# Substitutions in an antibody Fv directed at a naphthalene dioxygenase reductase domain

The target was the FAD-binding domain of the reductase component of *Pseudomonas putida* naphthalene 1,2-dioxygenase: ARIIKGTVVAVESPTHDIRRLRVRLSKPFEFSPGQYATLQFSPEHARPYSMAGLPDDQEMEFHIRKVPGGRVTEYVFEHVREGTSIKLSGPLGTAYLR

The starting binder was an antibody Fv: VH: QVQLVQSGAEVKKPGASVKVSCKGSGYTFTRHAMHWVRQAPGQRLEWIGEIYTYNGFAKYNQKFKGRVTLTVDISASTAYMELSSLRSEDTAVYYCARENDQDTLDIWGQGTLVTVSS VL: DVVMTQSPLSLPVTPGEPASISCRSSQSLLSFDGRNFLNWYLQKPGQSPQLLIYGGSNRASGVPDRFSGSGSGTDFTLKISRVEAEDVGVYYCMQNLFEPDTFGQGTKVEIK

Here is the predicted structure of the unmutated complex.
Amino acid sequence: ARIIKGTVVAVESPTHDIRRLRVRLSKPFEFSPGQYATLQFSPEHARPYSMAGLPDDQEMEFHIRKVPGGRVTEYVFEHVREGTSIKLSGPLGTAYLR
Amino acid sequence: QVQLVQSGAEVKKPGASVKVSCKGSGYTFTRHAMHWVRQAPGQRLEWIGEIYTYNGFAKYNQKFKGRVTLTVDISASTAYMELSSLRSEDTAVYYCARENDQDTLDIWGQGTLVTVSS
Amino acid sequence: DVVMTQSPLSLPVTPGEPASISCRSSQSLLSFDGRNFLNWYLQKPGQSPQLLIYGGSNRASGVPDRFSGSGSGTDFTLKISRVEAEDVGVYYCMQNLFEPDTFGQGTKVEIK
Repeated sequence: ARIIKGTVVAVESPTHDIRRLRVRLSKPFEFSPGQYATLQFSPEHARPYSMAGLPDDQEMEFHIRKVPGGRVTEYVFEHVREGTSIKLSGPLGTAYLR
Repeated sequence: QVQLVQSGAEVKKPGASVKVSCKGSGYTFTRHAMHWVRQAPGQRLEWIGEIYTYNGFAKYNQKFKGRVTLTVDISASTAYMELSSLRSEDTAVYYCARENDQDTLDIWGQGTLVTVSS
Repeated sequence: DVVMTQSPLSLPVTPGEPASISCRSSQSLLSFDGRNFLNWYLQKPGQSPQLLIYGGSNRASGVPDRFSGSGSGTDFTLKISRVEAEDVGVYYCMQNLFEPDTFGQGTKVEIK
């Protein structure tokens, strides 16, 4: 899988335990619904997350559910904000073909 | 052939601004981020920032916060770096460098000497 | 900022002999996908930097096989198996995993 750079451009909390991150991508990135990407938020904080999205392929959307005691998700809730640099690798996973 | 050609040397007074251009050729400009790096006389290389040529989104070394602006003109396959409020310590050679598909700076411009003196 | 520390800073060599340059990073440069974000550049006198090694150990296109990179995480080494006169210049390691990208101090290789 190739690594794509991105920058968090919006952080929203639709519920108390879900962060919605919008990420501006450095390159075009094709994916299908149901696929996921591995996001690295810091050297020690990387996890796969399902891609959700807008039709605009310049940005990618991720929904991250807080897991109590979860090292990566707690880092995201505490430290990830607009301007945070991330790297992603993917797409991964099997897409449902229509 | 892939190359980056930068604008010529500049002599500026303190407080002025400088805008350096970097024209890419021989490749698809929008598929590769452009980085800017400077080197003061006798010093190590110092990263200034990068611009996603695909969409114009720029990121900066905080050391230059508020004084640097990176832009692109996609139709001209040209990236620009503008540095304002110049000081004598900004005297350096300024390079543009292309990021390849392996996330490395594989092609560098020839450098643009900017001299800031009274 | 990630600090990149090179050793030695000056390296006089006899043509035909090996040379070795060390680079240490204040943070691990090994990403989650197993890649190291450590690169080596040579800046010959009066020239722009040129890429020699990327990803810790991969030679860039056109770079002779006498150049090799090794190491992972925080400790990396560039070796020149048999130094030639054209290898004179300043060698820099550079990390690009963490913003801002940062370079080592440089190692000046010169013929003695």

The site consisted of β-strands and adjoining loops rich in basic residues. The heavy chain formed salt bridges with target K5 and K27, while its CDR-H2 covered target T7, V9 and R24 to P28. The light chain lay against target I3, T38, Q40, P43, K87 and S89.

Residues are numbered sequentially along each chain, not by an antibody scheme. All structures and outcomes were computed rather than measured, and may not reflect real binding. Each mutant was made from, and compared with, the best design so far, termed the incumbent.

## 1. Heavy-chain Y52I and D101Q

Heavy-chain Y52 hydrogen-bonded to target T7 and rested against L25 and S26, while heavy-chain D101 formed a salt bridge with target K27. With Y52I and D101Q, the Fv was predicted to be a poorer binder than the incumbent. The mutant could not be placed reliably on the target, and neither substitution could be blamed individually.

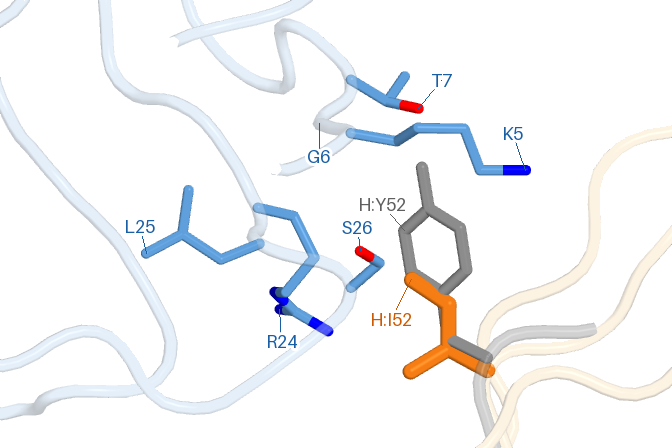
Heavy-chain Y52I is laid onto the earlier pose, with the old side chain gray, the new one orange, and target residues including T7, L25 and S26 blue. In every panel, a dashed line is a polar contact in that particular model; some don't hold up in repeat predictions, and the text doesn't count them.

## 2. Heavy-chain K59Y and light-chain F32T

Heavy-chain K59 hydrogen-bonded to target T7 and S85, and light-chain F32 sat among target T38, Q40, A46 and S89. The modelled grip of the K59Y and F32T mutant loosened greatly. No dependable pose emerged. Losing either the lysine's hydrogen bonds or the ring's broad packing could have been responsible.

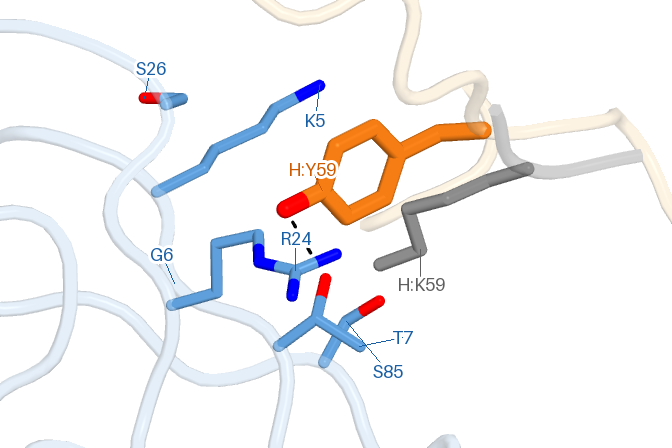
Heavy-chain K59Y is shown with target residues including K5, T7 and S85.

## 3. Heavy-chain Y52R

Y52R alone replaced the heavy-chain tyrosine beside target T7, L25 and S26. Judged against the incumbent, it conferred greatly diminished predicted binding. The pose was uncertain, but a long, positive side chain would plausibly be crowded and repelled near target K5, R24 and K27.

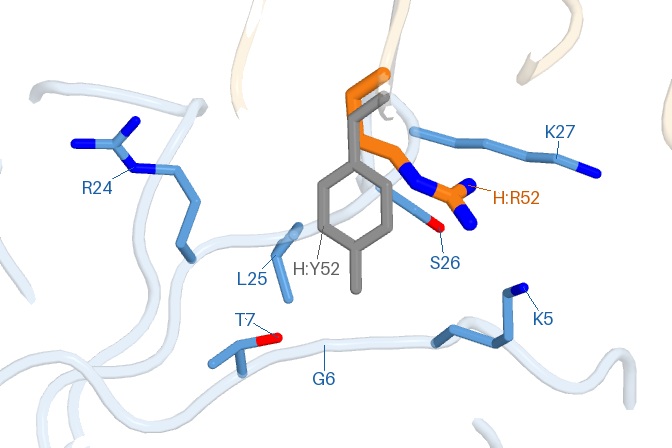
Heavy-chain Y52R is laid onto the earlier pose near target K5, T7, R24 and K27.

## 4. Heavy-chain E99T

Heavy-chain E99, in CDR-H3, formed a salt bridge with target K5. Checked in silico, E99T looked like an upgrade, and this mutant became the incumbent.

The threonine only grazed target K27, but other contacts shifted. Heavy-chain R31 gained a salt bridge with target E30, heavy-chain E50 packed against target K5, and heavy-chain D101 made a backbone-to-backbone hydrogen bond with target I3. Light-chain F32 and D33 lost their packing against target S89 and I3, respectively. The shorter, neutral residue may have let CDR-H3 settle in a way that outweighed the lost salt bridge.

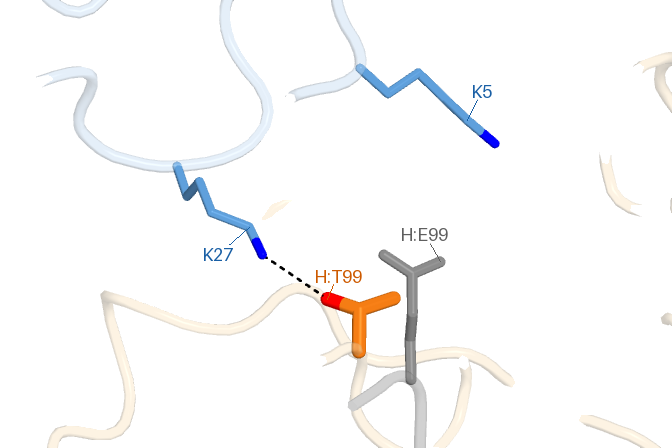
Heavy-chain E99T is shown with target K5 and K27.

## 5. Light-chain R35Y

Light-chain R35, in CDR-L1, lay against target I3. In predicted standing, R35Y matched the incumbent and was not retained. The tyrosine kept that contact, suggesting that a ring and an arginine's aliphatic stem covered the isoleucine equally well. A new salt bridge between heavy-chain D101 and target R2 brought no evident advantage.

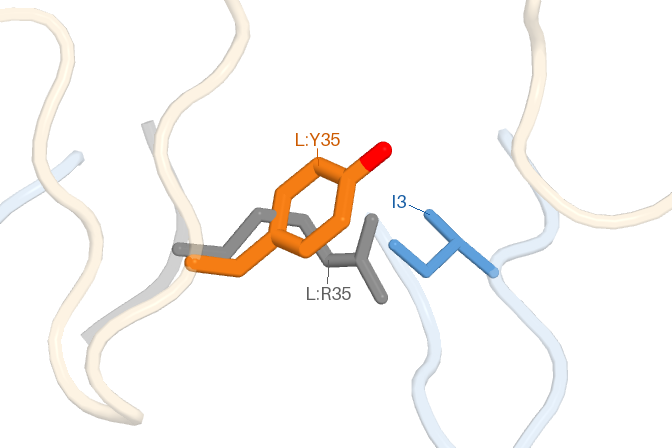
Light-chain R35Y is shown with target I3.

## 6. Light-chain E99Y

Light-chain E99, in CDR-L3, formed a salt bridge with target K5 and a hydrogen bond with S85. The modelled E99Y mutant looked like a step backward. The tyrosine touched both residues and hydrogen-bonded to the lysine, but could not offset its charge. Although heavy-chain D103 gained a salt bridge with target K5, this apparently did not replace the original pairing.

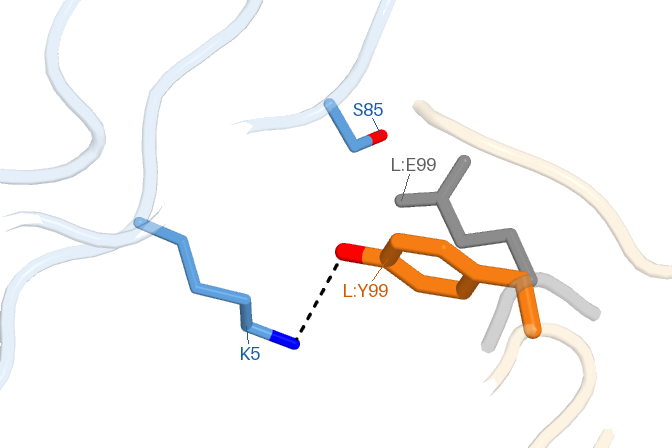
Light-chain E99Y is shown with target K5 and S85.

## 7. Light-chain S31G and D33H

Light-chain S31 only brushed target Q40 and P43, and light-chain D33 scarcely reached target S89. With S31G and D33H, the Fv was predicted to be a far better binder, and both were carried forward.

The histidine packed against target T38 and S89 and hydrogen-bonded to the latter, while the glycine remained peripheral. Between them, light-chain F32 exchanged a backbone hydrogen bond with target P43 for one with Q40 and gained contact with I3. The ring probably covered the strands better than aspartate, and glycine may have eased the loop's adjustment, but their contributions were not separated.

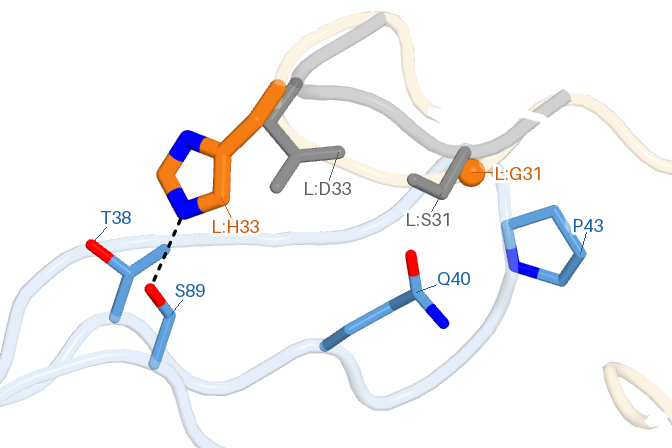
Light-chain S31G and D33H are shown with target T38, Q40, P43 and S89.

## 8. Light-chain A60D

Light-chain A60, in CDR-L2, made no persistent contact with the target. The computed grip of the A60D mutant neither tightened nor loosened, so the incumbent stood. The aspartate made no lasting contact either, and was presumably too distant for its charge to matter.

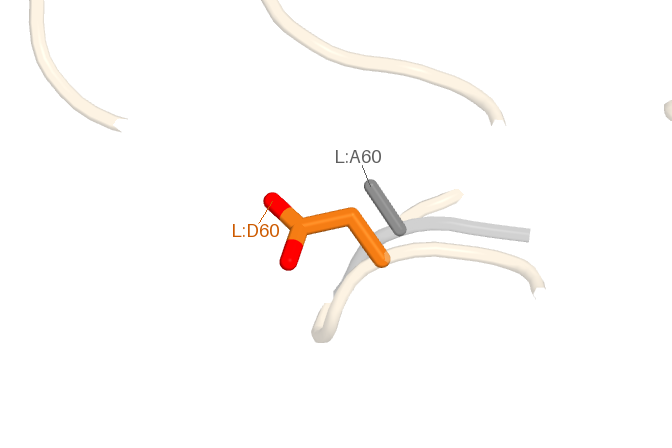
Light-chain A60D is shown, with no target residue close enough to be drawn.

## 9. Heavy-chain F57Q

Heavy-chain F57 lay across target strand residues T7, V9 and R24. Relative to the incumbent, F57Q conferred no appreciable change in predicted binding and was set aside. The glutamine lost target V9, kept the other contacts and hydrogen-bonded to R24, so a polar interaction may have compensated for reduced hydrophobic packing.

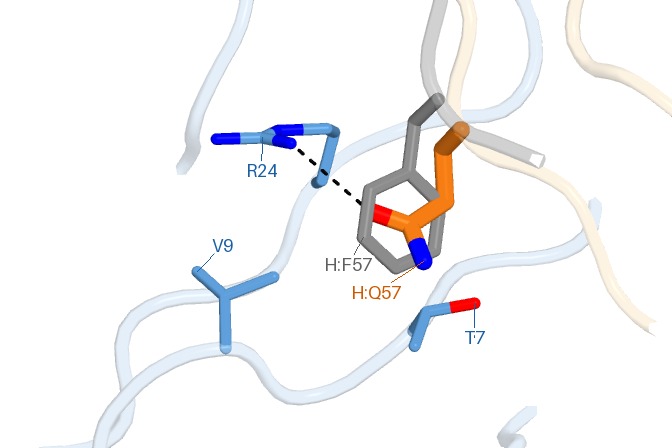
Heavy-chain F57Q is shown with target T7, V9 and R24.

## 10. Heavy-chain Q102W

Heavy-chain Q102, in CDR-H3, hydrogen-bonded to the backbone of target A1. Assessed computationally, Q102W appeared neutral and was not kept. The tryptophan lost that bond and merely skimmed target I3, suggesting that neither side chain contributed much at this edge of the site.

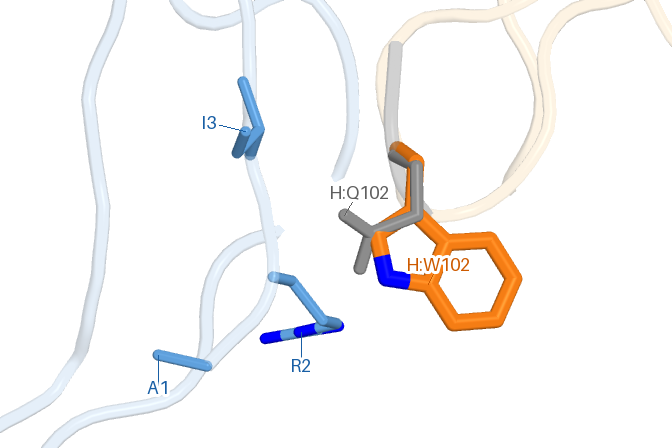
Heavy-chain Q102W is shown with target A1, R2 and I3.

## 11. Light-chain H33Y

Light-chain H33 contacted target T38 and S89, hydrogen-bonding to the serine. H33Y ranked level with the incumbent in the predictions, and the histidine stayed. The tyrosine preserved the packing and hydrogen-bonded to target T38 instead, so either polar ring seemed to suit these small hydroxyl-bearing residues.

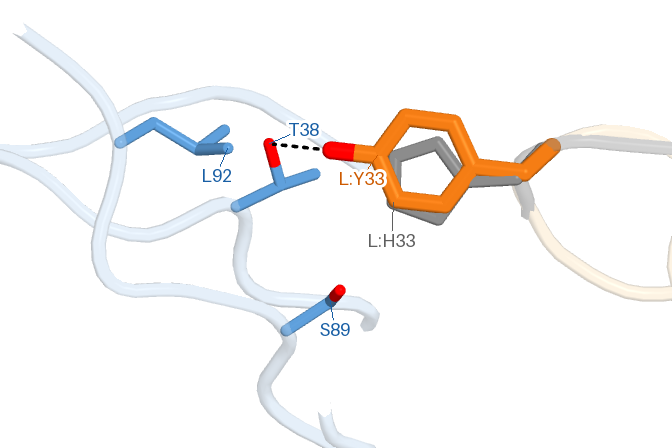
Light-chain H33Y is shown with target T38, S89 and L92.

## 12. Heavy-chain Y52G

Heavy-chain Y52 now packed against target R24, L25 and S26 and still hydrogen-bonded to T7. The modelled Y52G mutant looked like an improvement and became the incumbent.

The glycine hardly reached target S26, but heavy-chain A33 gained packing there, and heavy-chain Y54 hydrogen-bonded to the backbone of target L25. Light-chain F32 lost contact with target I3. Removing the side chain may have let the neighbouring residues approach more closely. That reading would fit the poorer isoleucine and arginine mutants, which gave up the tyrosine while retaining bulk.

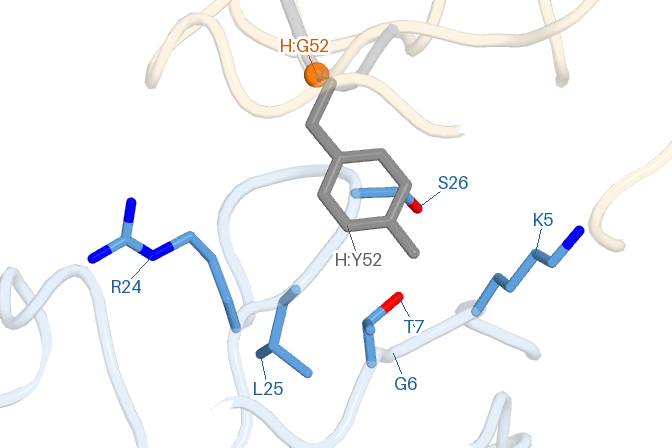
Heavy-chain Y52G is shown with target residues including T7, R24, L25 and S26.

## 13. Heavy-chain D101K

Heavy-chain D101 rested against target R2 and shared a backbone hydrogen bond with I3. With D101K, the Fv was expected to be on par with the incumbent, which was retained. The backbone bond survived, which may explain why a charge reversal was tolerated. Target K27 lost a hydrogen bond with heavy-chain T99 but gained a salt bridge with heavy-chain D103.

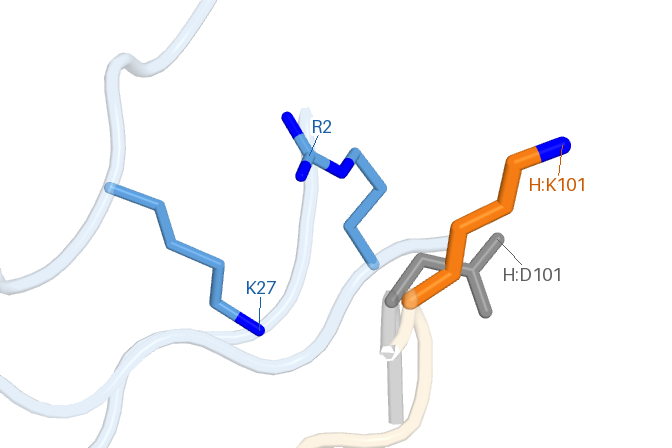
Heavy-chain D101K is shown with target R2 and K27.

## 14. Heavy-chain D101N and light-chain G31A

Heavy-chain D101 contacted target R2 and I3, while light-chain G31 lightly touched target Q40 and P43. The predicted grip of the D101N and G31A mutant loosened. The asparagine kept the backbone bond but lost target R2, and the alanine packed against target P43. Because lysine had been tolerated with the same loss, the added methyl group was the likelier cause, perhaps by restricting CDR-L1, although it was not tested alone.

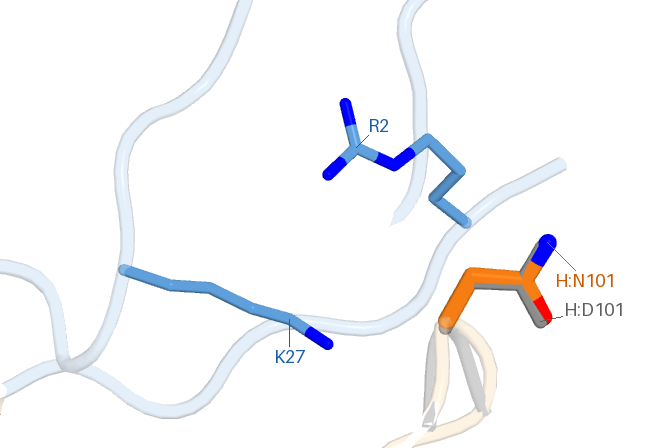
Heavy-chain D101N is shown with target R2 and K27.

## 15. Heavy-chain A33E and Y54L

Heavy-chain A33 touched target S26. Heavy-chain Y54 covered target L25 to P28 and Q58, hydrogen-bonding to the backbones of L25 and Q58. Compared with the incumbent, A33E with Y54L conferred essentially unchanged predicted binding, and neither was adopted.

The glutamate gained a hydrogen bond to target S26 and a salt bridge with K27, whereas the leucine kept only the packing against P28 and Q58. A gain at one position may have cancelled a loss at the other.

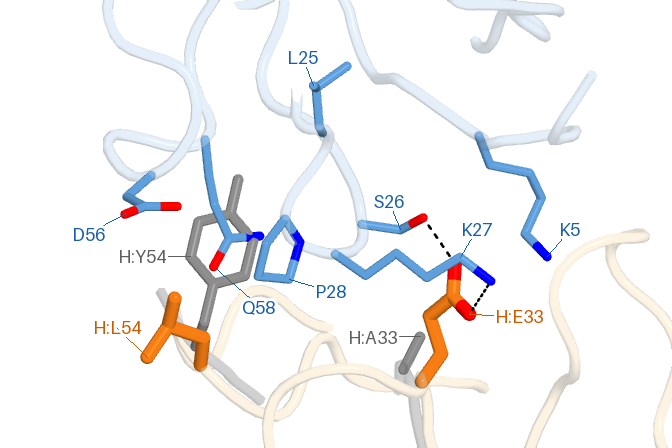
Heavy-chain A33E and Y54L are shown with target residues including S26, K27, P28 and Q58.

## The final design and the target's preferences

The best design carried heavy-chain Y52G and E99T with light-chain S31G and D33H: VH: QVQLVQSGAEVKKPGASVKVSCKGSGYTFTRHAMHWVRQAPGQRLEWIGEIGTYNGFAKYNQKFKGRVTLTVDISASTAYMELSSLRSEDTAVYYCARTNDQDTLDIWGQGTLVTVSS VL: DVVMTQSPLSLPVTPGEPASISCRSSQSLLGFHGRNFLNWYLQKPGQSPQLLIYGGSNRASGVPDRFSGSGSGTDFTLKISRVEAEDVGVYYCMQNLFEPDTFGQGTKVEIK

It was predicted to bind far better than the starting Fv, and its interface was modelled with confidence.

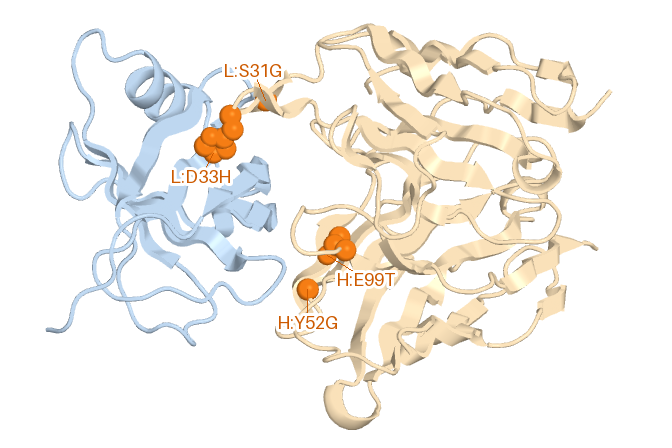
The final complex is shown with the target pale blue, the binder pale orange, and side chains that differ from the start as orange spheres.

The predictions favored acidic partners for the target's strand lysines: heavy-chain E50 and light-chain E99 for target K5, and heavy-chain D103 for target K87. Broad aromatic packing came from heavy-chain Y54 and light-chain F32, and heavy-chain K59 hydrogen-bonded to target G83 and S85, although none of these three was substituted alone. Light-chain position 33 suited a ring able to hydrogen-bond, either histidine or tyrosine.

Elsewhere, the predictions favored small residues: glycine at heavy-chain 52, threonine at heavy-chain 99 and probably glycine at light-chain 31. Heavy-chain 57, 101 and 102 and light-chain 35 and 60 each tolerated a quite different side chain. The changes to avoid were arginine at heavy-chain 52, tyrosine in place of light-chain E99, and the joint loss of heavy-chain K59 and light-chain F32.